The target was a bacterial YdhG-like domain-containing protein. Its site combined a largely hydrophobic patch of strand residues with a tryptophan-bearing loop and polar residues on neighbouring loops and helices.

Target sequence: MTKGNENPKVDFYFDKVEKWQKELEQLREIALDCQLTEELKWGTPCYTLGKSNIVLIHEFKEYCAFLFFKGALLKDTNDILIHQSENVQAARQIRFTNLKEIIDQKTILKTYIYQAIEIEKAGLKVELKETTDFEVSAEFQKKLDEMPNLKKAFEALTPGRQRGYLLHFSQPKQSKTRESRVEKNIPQILEGKGLKD

Starting 76-residue minibinder: MTPEEAFDVLFNMTEEQQEKLQEAYEEALEKNPELFEEMRERIKEHPEDAEDEAIEIEVDGQEFGIDPEGQGLFIR

Predicted starting complex, target first:
């Protein structure tokens, strides 16, 4: 890196990664070229404008990504935003599986970041739903209707655990997969537990 | 629970809740700097223990784990 605007507190994230290292370093360069401030938030590289979070970089098992905090407000003219599931309200991702994808799209990616910057400068916000207004998948609603004890146990969970389950059950695109996720988690819900044990 | 799902939950929090989670994250790291280093060394030698070493934090009824390498969030 020839630029001096990298935050040393964030270097470890890029240094530790083997699978996506070149990809992540290219994403880092792109974000910094948009003159954002690099911070470490939630253990990950986060790019900010003043106090506003604009975009986050993260590596996952099968891809690496830009994660836009207010991705729902971006105009997706290049059809590259991923909506992770219906209950994910504000955030959107752009995903990558190789270095060439990132390099070839550099100008497009900067355009998306500049849109996100303008959204924050304009003070625009995404209206978030209350937990009770989250979409409940048909498969889960059916089980809640059939099993009053499940319904009672689910309603007794904290709002955060409720949101976690609702996101988890709505994520798969196929009904059979959603149904399987619901059935596998009934015992944990009945025990008052969240998704992760 | 996958990191993808943990970030989905994070991004469905309000900006205030996200800020509270970051503050809790930083406080946990500040209070446990030697613990994280010791946990990291144990996990290098015994990677099977990684799941048991997470430090837990909670914001507005949502529980997260912090892995000892400081790489991300888990959902509880």
């Amino acid at each position: 890196m020839t630029k001096g605007n990298e935050n040393p507190k964030v270097d470890f994230y890029f240094d530790k990664v083997e699978k996506w290292q070149k990809e992540l370093e290219q994403l880092r360069e792109i974000a910094l070229d948009c003159q954002l401030t690099e911070e470490l938030k939630w253990g990950t590289p986060c790019y900010t404008l003043g106090k506003s979070n604009i975009v986050l970089i993260h590596e996952f098992k099968e891809y690496c990504a830009f994660l836009f905090f207010k991705g729902a407000l971006l105009k997706d003219t290049n059809d590259i935003l991923i909506h992770q599931s219906e209950n994910v309200q504000a955030a959107r991702q752009i995903r990558f599986t190789n270095l060439k994808e990132i390099i070839d799209q550099k100008t497009i990616l900067k355009t998306y970041i500049y849109q996100a910057i303008e959204i924050e400068k304009a003070g625009l916000k995404v209206e978030l739903k209350e937990t009770t207004d989250f979409e409940v998948s048909a498969e889960f609603q059916k089980k809640l209707d059939e099993m009053p004890n499940l319904k009672k146990a689910f309603e007794a969970l904290t709002p955060g655990r409720q949101r976690g389950y609702l996101l988890h059950f709505s994520q798969p695109k196929q009904s059979k997969t959603r149904e399987s996720r619901v059935e596998k988690n009934i015992p944990q819900i009945l025990e008052g537990k969240g998704l992760k044990d | 629970m996958t990191p993808e799902e943990a970030f989905d939950v994070l991004f469905n929090m309000t900006e205030e809740q996200q800020e509270k989670l970051q503050e809790a994250y930083e406080e946990a790291l500040e209070k446990n700097p030697e613990l994280f280093e010791e946990m990291r060394e144990r996990i290098k030698e015994h990677p099977e223990d990684a799941e048991d070493e997470a430090i837990e934090i909670e914001v507005d009824g949502q529980e997260f784990g912090i892995d000892p390498e400081g790489q991300g969030l888990f959902i509880r």

All structures and binding effects were computed, and experiments might show otherwise. Initially, Phe7 and Phe11 in binder helix 1 lay against the strand patch, while helix 2 met the loop around target Trp42.

In trial 1, with methionine 1 to leucine, phenylalanine 7 to alanine, leucine 10 to arginine and phenylalanine 11 to asparagine included, the binder was predicted to underperform the starting design. Binder Phe7 had contacted target Thr44, Leu56, His58, Phe60 and Leu67; alanine reached only Phe60. Binder Asn11 lost target Phe69, and Leu1 lost a backbone hydrogen bond to target Lys196. Reduced hydrophobic packing was a plausible cause, although no mutation was isolated.

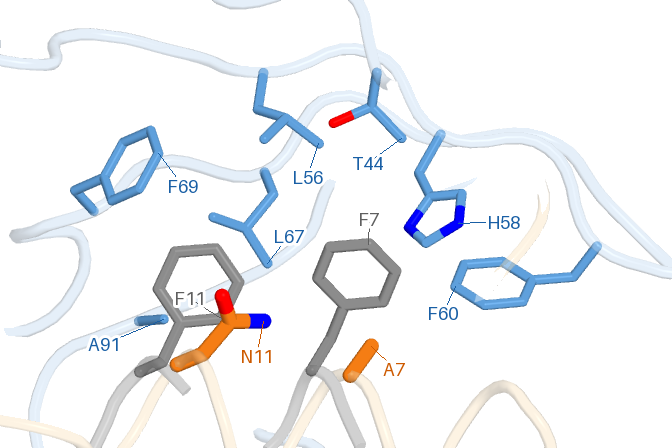
Phenylalanine 11 to asparagine and phenylalanine 7 to alanine (old side chains gray, new orange), with target residues including Phe60, Leu67 and Phe69 in blue. Dashes in these pictures mark polar contacts in a single prediction; some don't hold up in repeat predictions, and the text doesn't count them.

Trial 2 changed glycine 61 to glutamine and leucine 73 to tyrosine, which left predicted affinity about the same. The pose shifted, and these loop positions lost, respectively, a backbone hydrogen bond to target Thr158 and contact with target Trp42. Neither interaction appeared essential, and the starting design remained the running best.

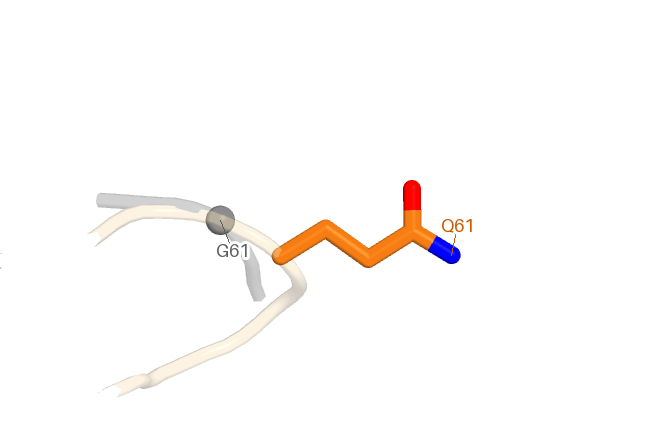
Glycine 61 to glutamine, with no target residue close enough to draw.

In trial 3, predicted binding under glutamate 4 to tryptophan, phenylalanine 7 to lysine, glutamine 18 to tryptophan and glutamine 71 to tyrosine was severely impaired. The original residues had engaged the target's strand patch, Trp42 and Lys16. The variant could not be placed reliably, so the cost of burying a charge at position 7 remained only a possible explanation.

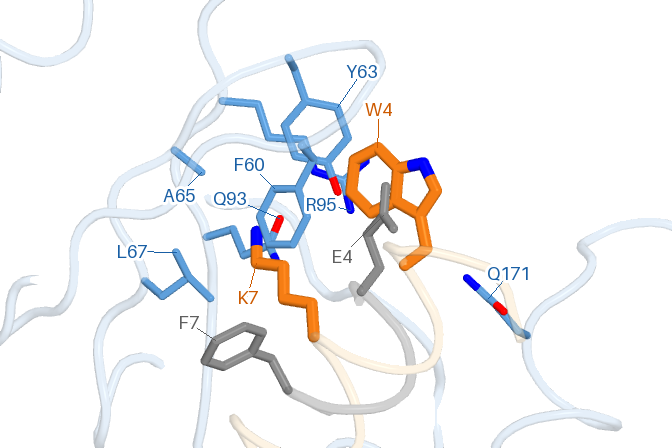
Phenylalanine 7 to lysine and glutamate 4 to tryptophan, overlaid on the earlier pose near target Phe60, Tyr63 and Leu67.

Trial 4 indicated that if phenylalanine 11 to methionine and arginine 76 to tryptophan were introduced, better binding could be expected. Binder Met11 kept target Leu67, Phe69 and Ala91 and added Leu56 and Phe68, perhaps because a flexible chain fitted the patch more closely than a ring. The binder's terminal Trp76 made no persistent contact. Both mutations were carried forward.

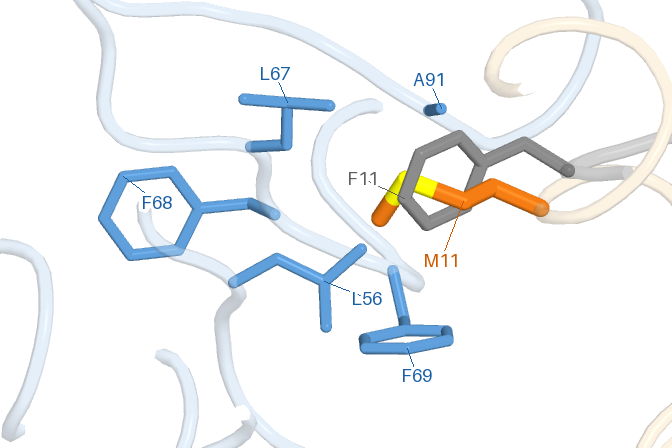
Phenylalanine 11 to methionine among target Leu56, Leu67, Phe68, Phe69 and Ala91.

When introduced in trial 5, leucine 21 to methionine impaired modelled binding. Either side chain in helix 2 rested on target Trp42, but binder Glu4 lost its hydrogen bond and packing with target Tyr63. Branched leucine may have seated the helix better, though the local contacts did not show why.

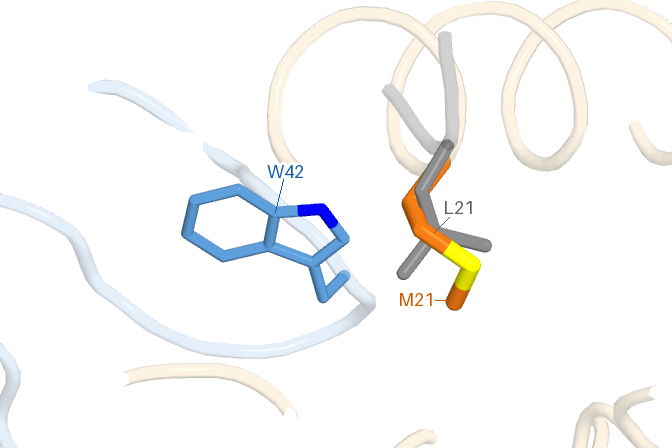
Leucine 21 to methionine beside target Trp42.

In trial 6, a binder carrying phenylalanine 7 to histidine, tyrosine 25 to threonine, glycine 70 to aspartate and glutamine 71 to histidine was predicted to fall far below the running best. Binder His7 hydrogen-bonded to target His58 but lost Thr44 and Leu56. Binder Tyr25 had covered target Trp42 and Gly43, whereas threonine only grazed Trp42. Packing thus seemed to suffer on both helices.

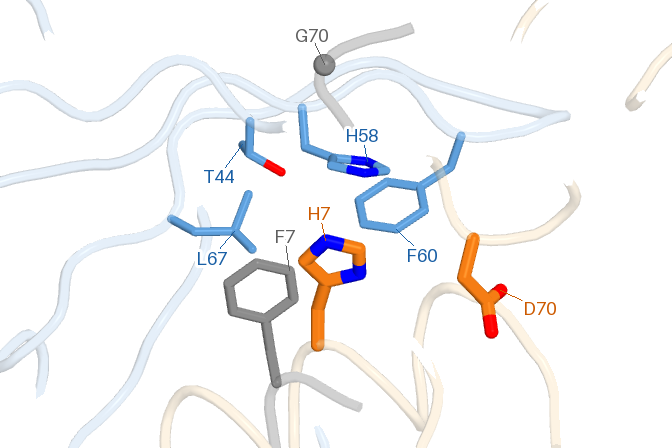
Phenylalanine 7 to histidine and glycine 70 to aspartate, with target Thr44, His58, Phe60 and Leu67.

Trial 7 reverted methionine 11 to phenylalanine and changed glutamine 71 to tyrosine, and the effect was lower predicted affinity. Position 11 lost target Phe68, binder Glu4 lost target Tyr63, and loop position 71 stayed marginal. This supported a preference for methionine without isolating it.

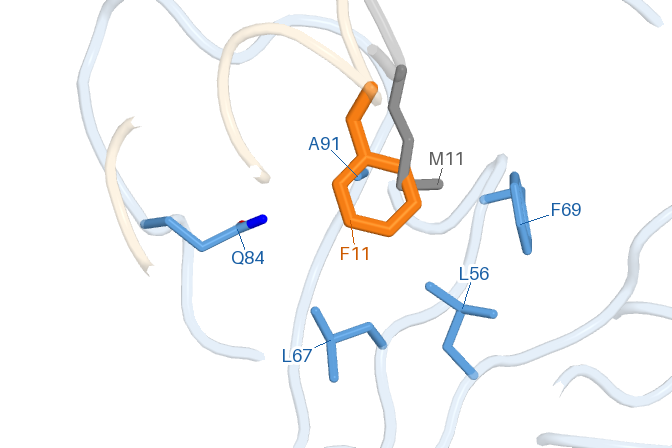
Methionine 11 to phenylalanine near target Leu56, Leu67, Phe69 and Ala91.

In trial 8, computed binding under alanine 54 to glycine was improved, and the mutation was kept. This binder loop position had no lasting contact with the target before or after, so the contacts did not explain the gain.

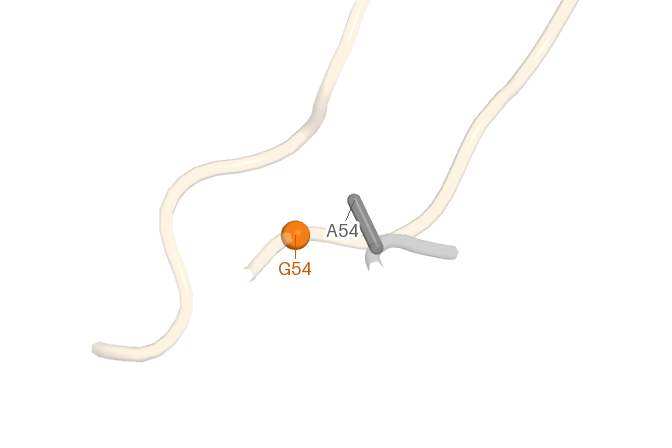
Alanine 54 to glycine, with no target residue within drawing range.

In trial 9, if glutamate 63 to glutamine and glutamine 71 to aspartate were added, binding was expected to be comparable. Binder Gln63, in strand 2, newly touched target Lys196, and Asp71 formed a salt bridge with target Lys16. The cost of removing water from these polar groups may have offset the gains. Neither mutation was kept.

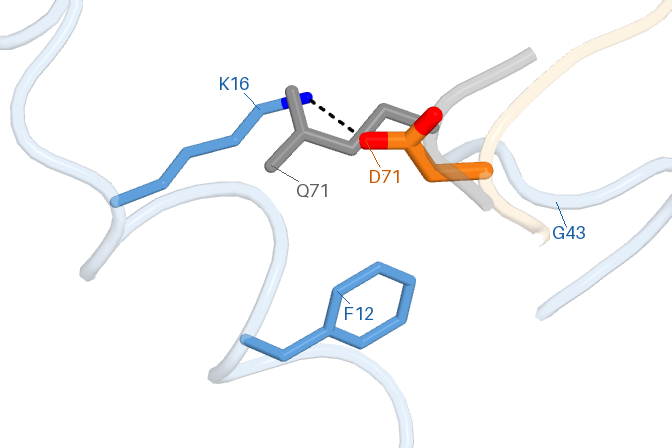
Glutamine 71 to aspartate with target Phe12, Lys16 and Gly43.

When introduced in trial 10, tyrosine 25 to glutamate and leucine 73 to arginine greatly impaired predicted binding. In a shifted pose, binder Glu25 hydrogen-bonded to the backbone of target Trp42 and Gly43, but positions 22 and 73 stopped packing against Trp42. Charged side chains seemed a poor substitute for nonpolar cover around this ring, although the two effects were not separated.

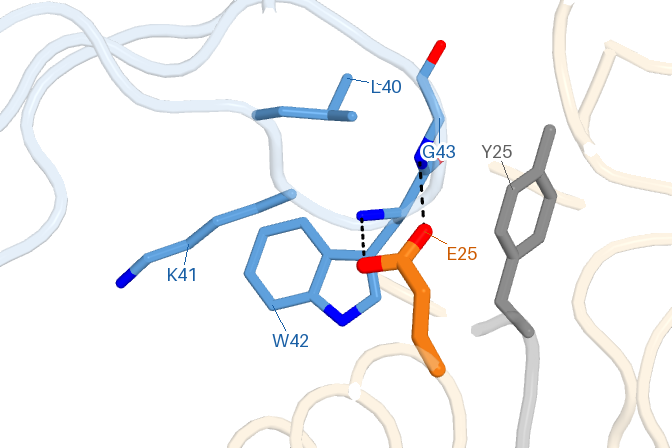
Tyrosine 25 to glutamate beside target Leu40, Lys41, Trp42 and Gly43.

With phenylalanine 7 to tyrosine included in trial 11, the binder was predicted to track the running best closely. The ring kept its packing partners, added target Phe60 and gained a hydrogen bond to the backbone of target Trp42. Either aromatic ring apparently suited the patch, and phenylalanine was retained.

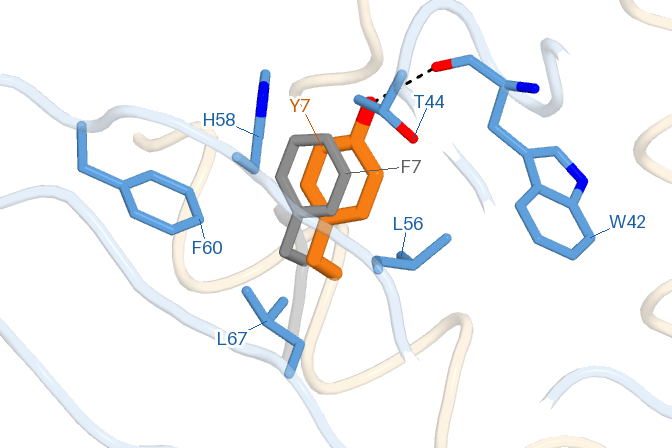
Phenylalanine 7 to tyrosine among target Trp42, Thr44, Leu56, His58, Phe60 and Leu67.

Trial 12 changed aspartate 8 to asparagine and glutamine 22 to aspartate, leaving computed affinity essentially unchanged. Position 8 lost its hydrogen bond to target Gln84, and position 22 lost one to the backbone of target Leu40. Both kept their packing, suggesting that these bonds contributed little. The pair was not adopted.

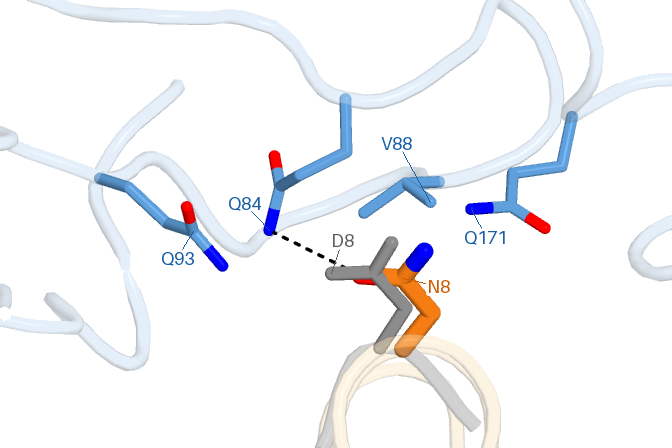
Aspartate 8 to asparagine near target Gln84 and Val88.

In trial 13, predicted binding under proline 3 to serine, glutamine 22 to asparagine, arginine 42 to histidine and glycine 72 to aspartate was improved. Binder Asp72 formed a hydrogen bond to target His58, where glycine had offered no side chain. Binder Ser3 still met target Phe60, Asn22 still met target Lys41 and Trp42, and binder Gln18 gained a backbone hydrogen bond to that tryptophan. Binder His42 made no stable contact. All four were carried forward, with their individual contributions unresolved.

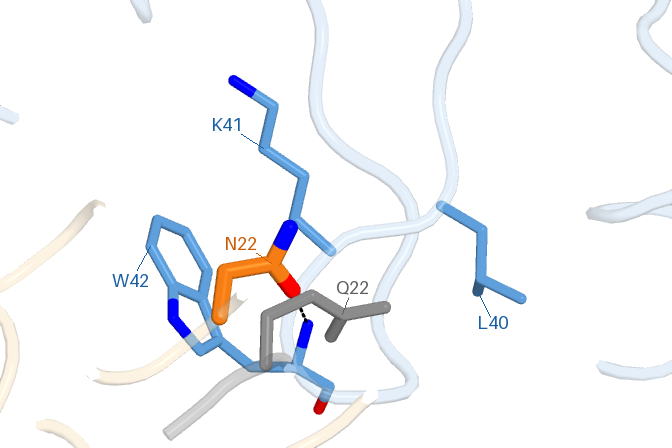
Glutamine 22 to asparagine beside target Leu40, Lys41 and Trp42.

Trial 14 indicated that if asparagine 22 to glutamine was introduced, comparable binding could be expected. Both amides lay against target Lys41 and Trp42 and hydrogen-bonded to the Trp42 backbone. Asparagine stayed, but this reversal suggested that the preceding gain arose among the other three mutations.

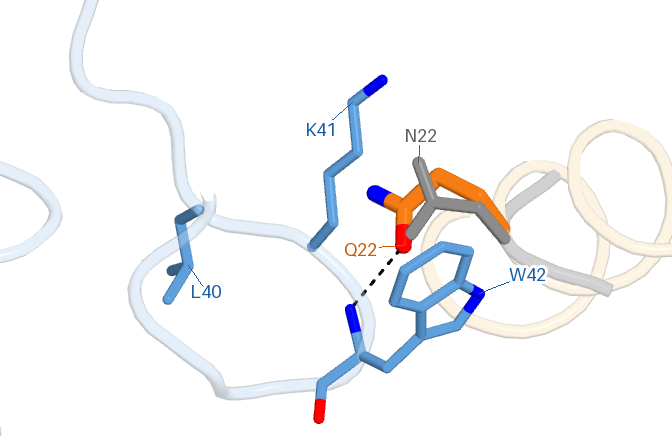
Asparagine 22 to glutamine beside target Leu40, Lys41 and Trp42.

When introduced in trial 15, aspartate 8 to arginine, valine 9 to serine, glutamine 17 to arginine and glutamine 62 to arginine impaired modelled binding. The pose moved, position 8 lost its hydrogen bond to target Gln84, and the other three lost their glancing contacts. Positions 17 and 62 had lain near target Arg163 and Arg161, so charge repulsion may have contributed.

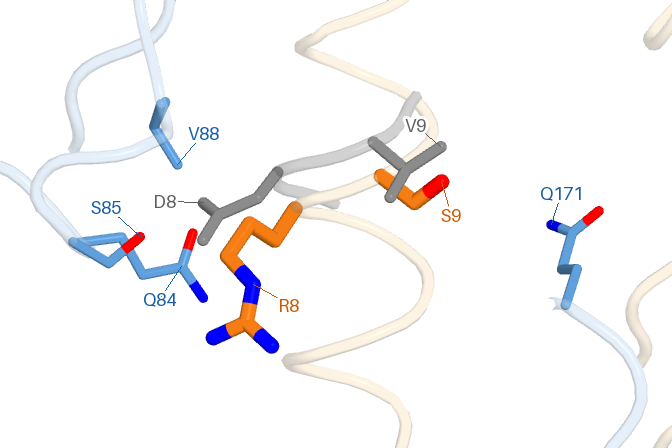
Aspartate 8 to arginine and valine 9 to serine, with target Gln84, Ser85, Val88 and Gln171.

The best design overall was that of trial 13, which also carried the mutations of trials 4 and 8. It was predicted to bind far better than the starting design.

Final sequence: MTSEEAFDVLMNMTEEQQEKLNEAYEEALEKNPELFEEMREHIKEHPEDAEDEGIEIEVDGQEFGIDPEGQDLFIW

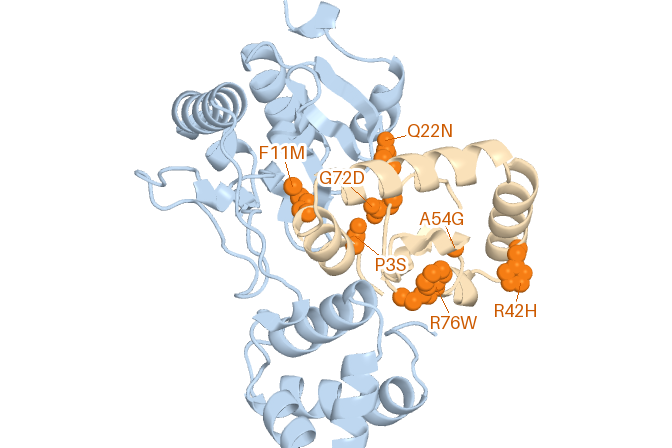
The final complex, with the target pale blue, the binder pale orange and side chains that differ from the start as orange spheres.

The predictions favored a binder that covered two target surfaces. On the strand patch, they favored phenylalanine or tyrosine at binder position 7 and, apparently, methionine at 11. Around target Trp42, they favored leucine over methionine at binder position 21, tyrosine at 25 and either amide at 22, supported by binder Leu10 and Gln18. Binder Gly54 helped for reasons that remained unclear, while Asp72 and Trp76, which finally contacted target His58 and Lys196, arrived only in combination with other mutations. Extra hydrogen bonds or salt bridges did not reliably raise predicted affinity. The combinations to avoid were those placing small or strongly polar residues at positions 7, 11 or 25, or arginines near the target's own.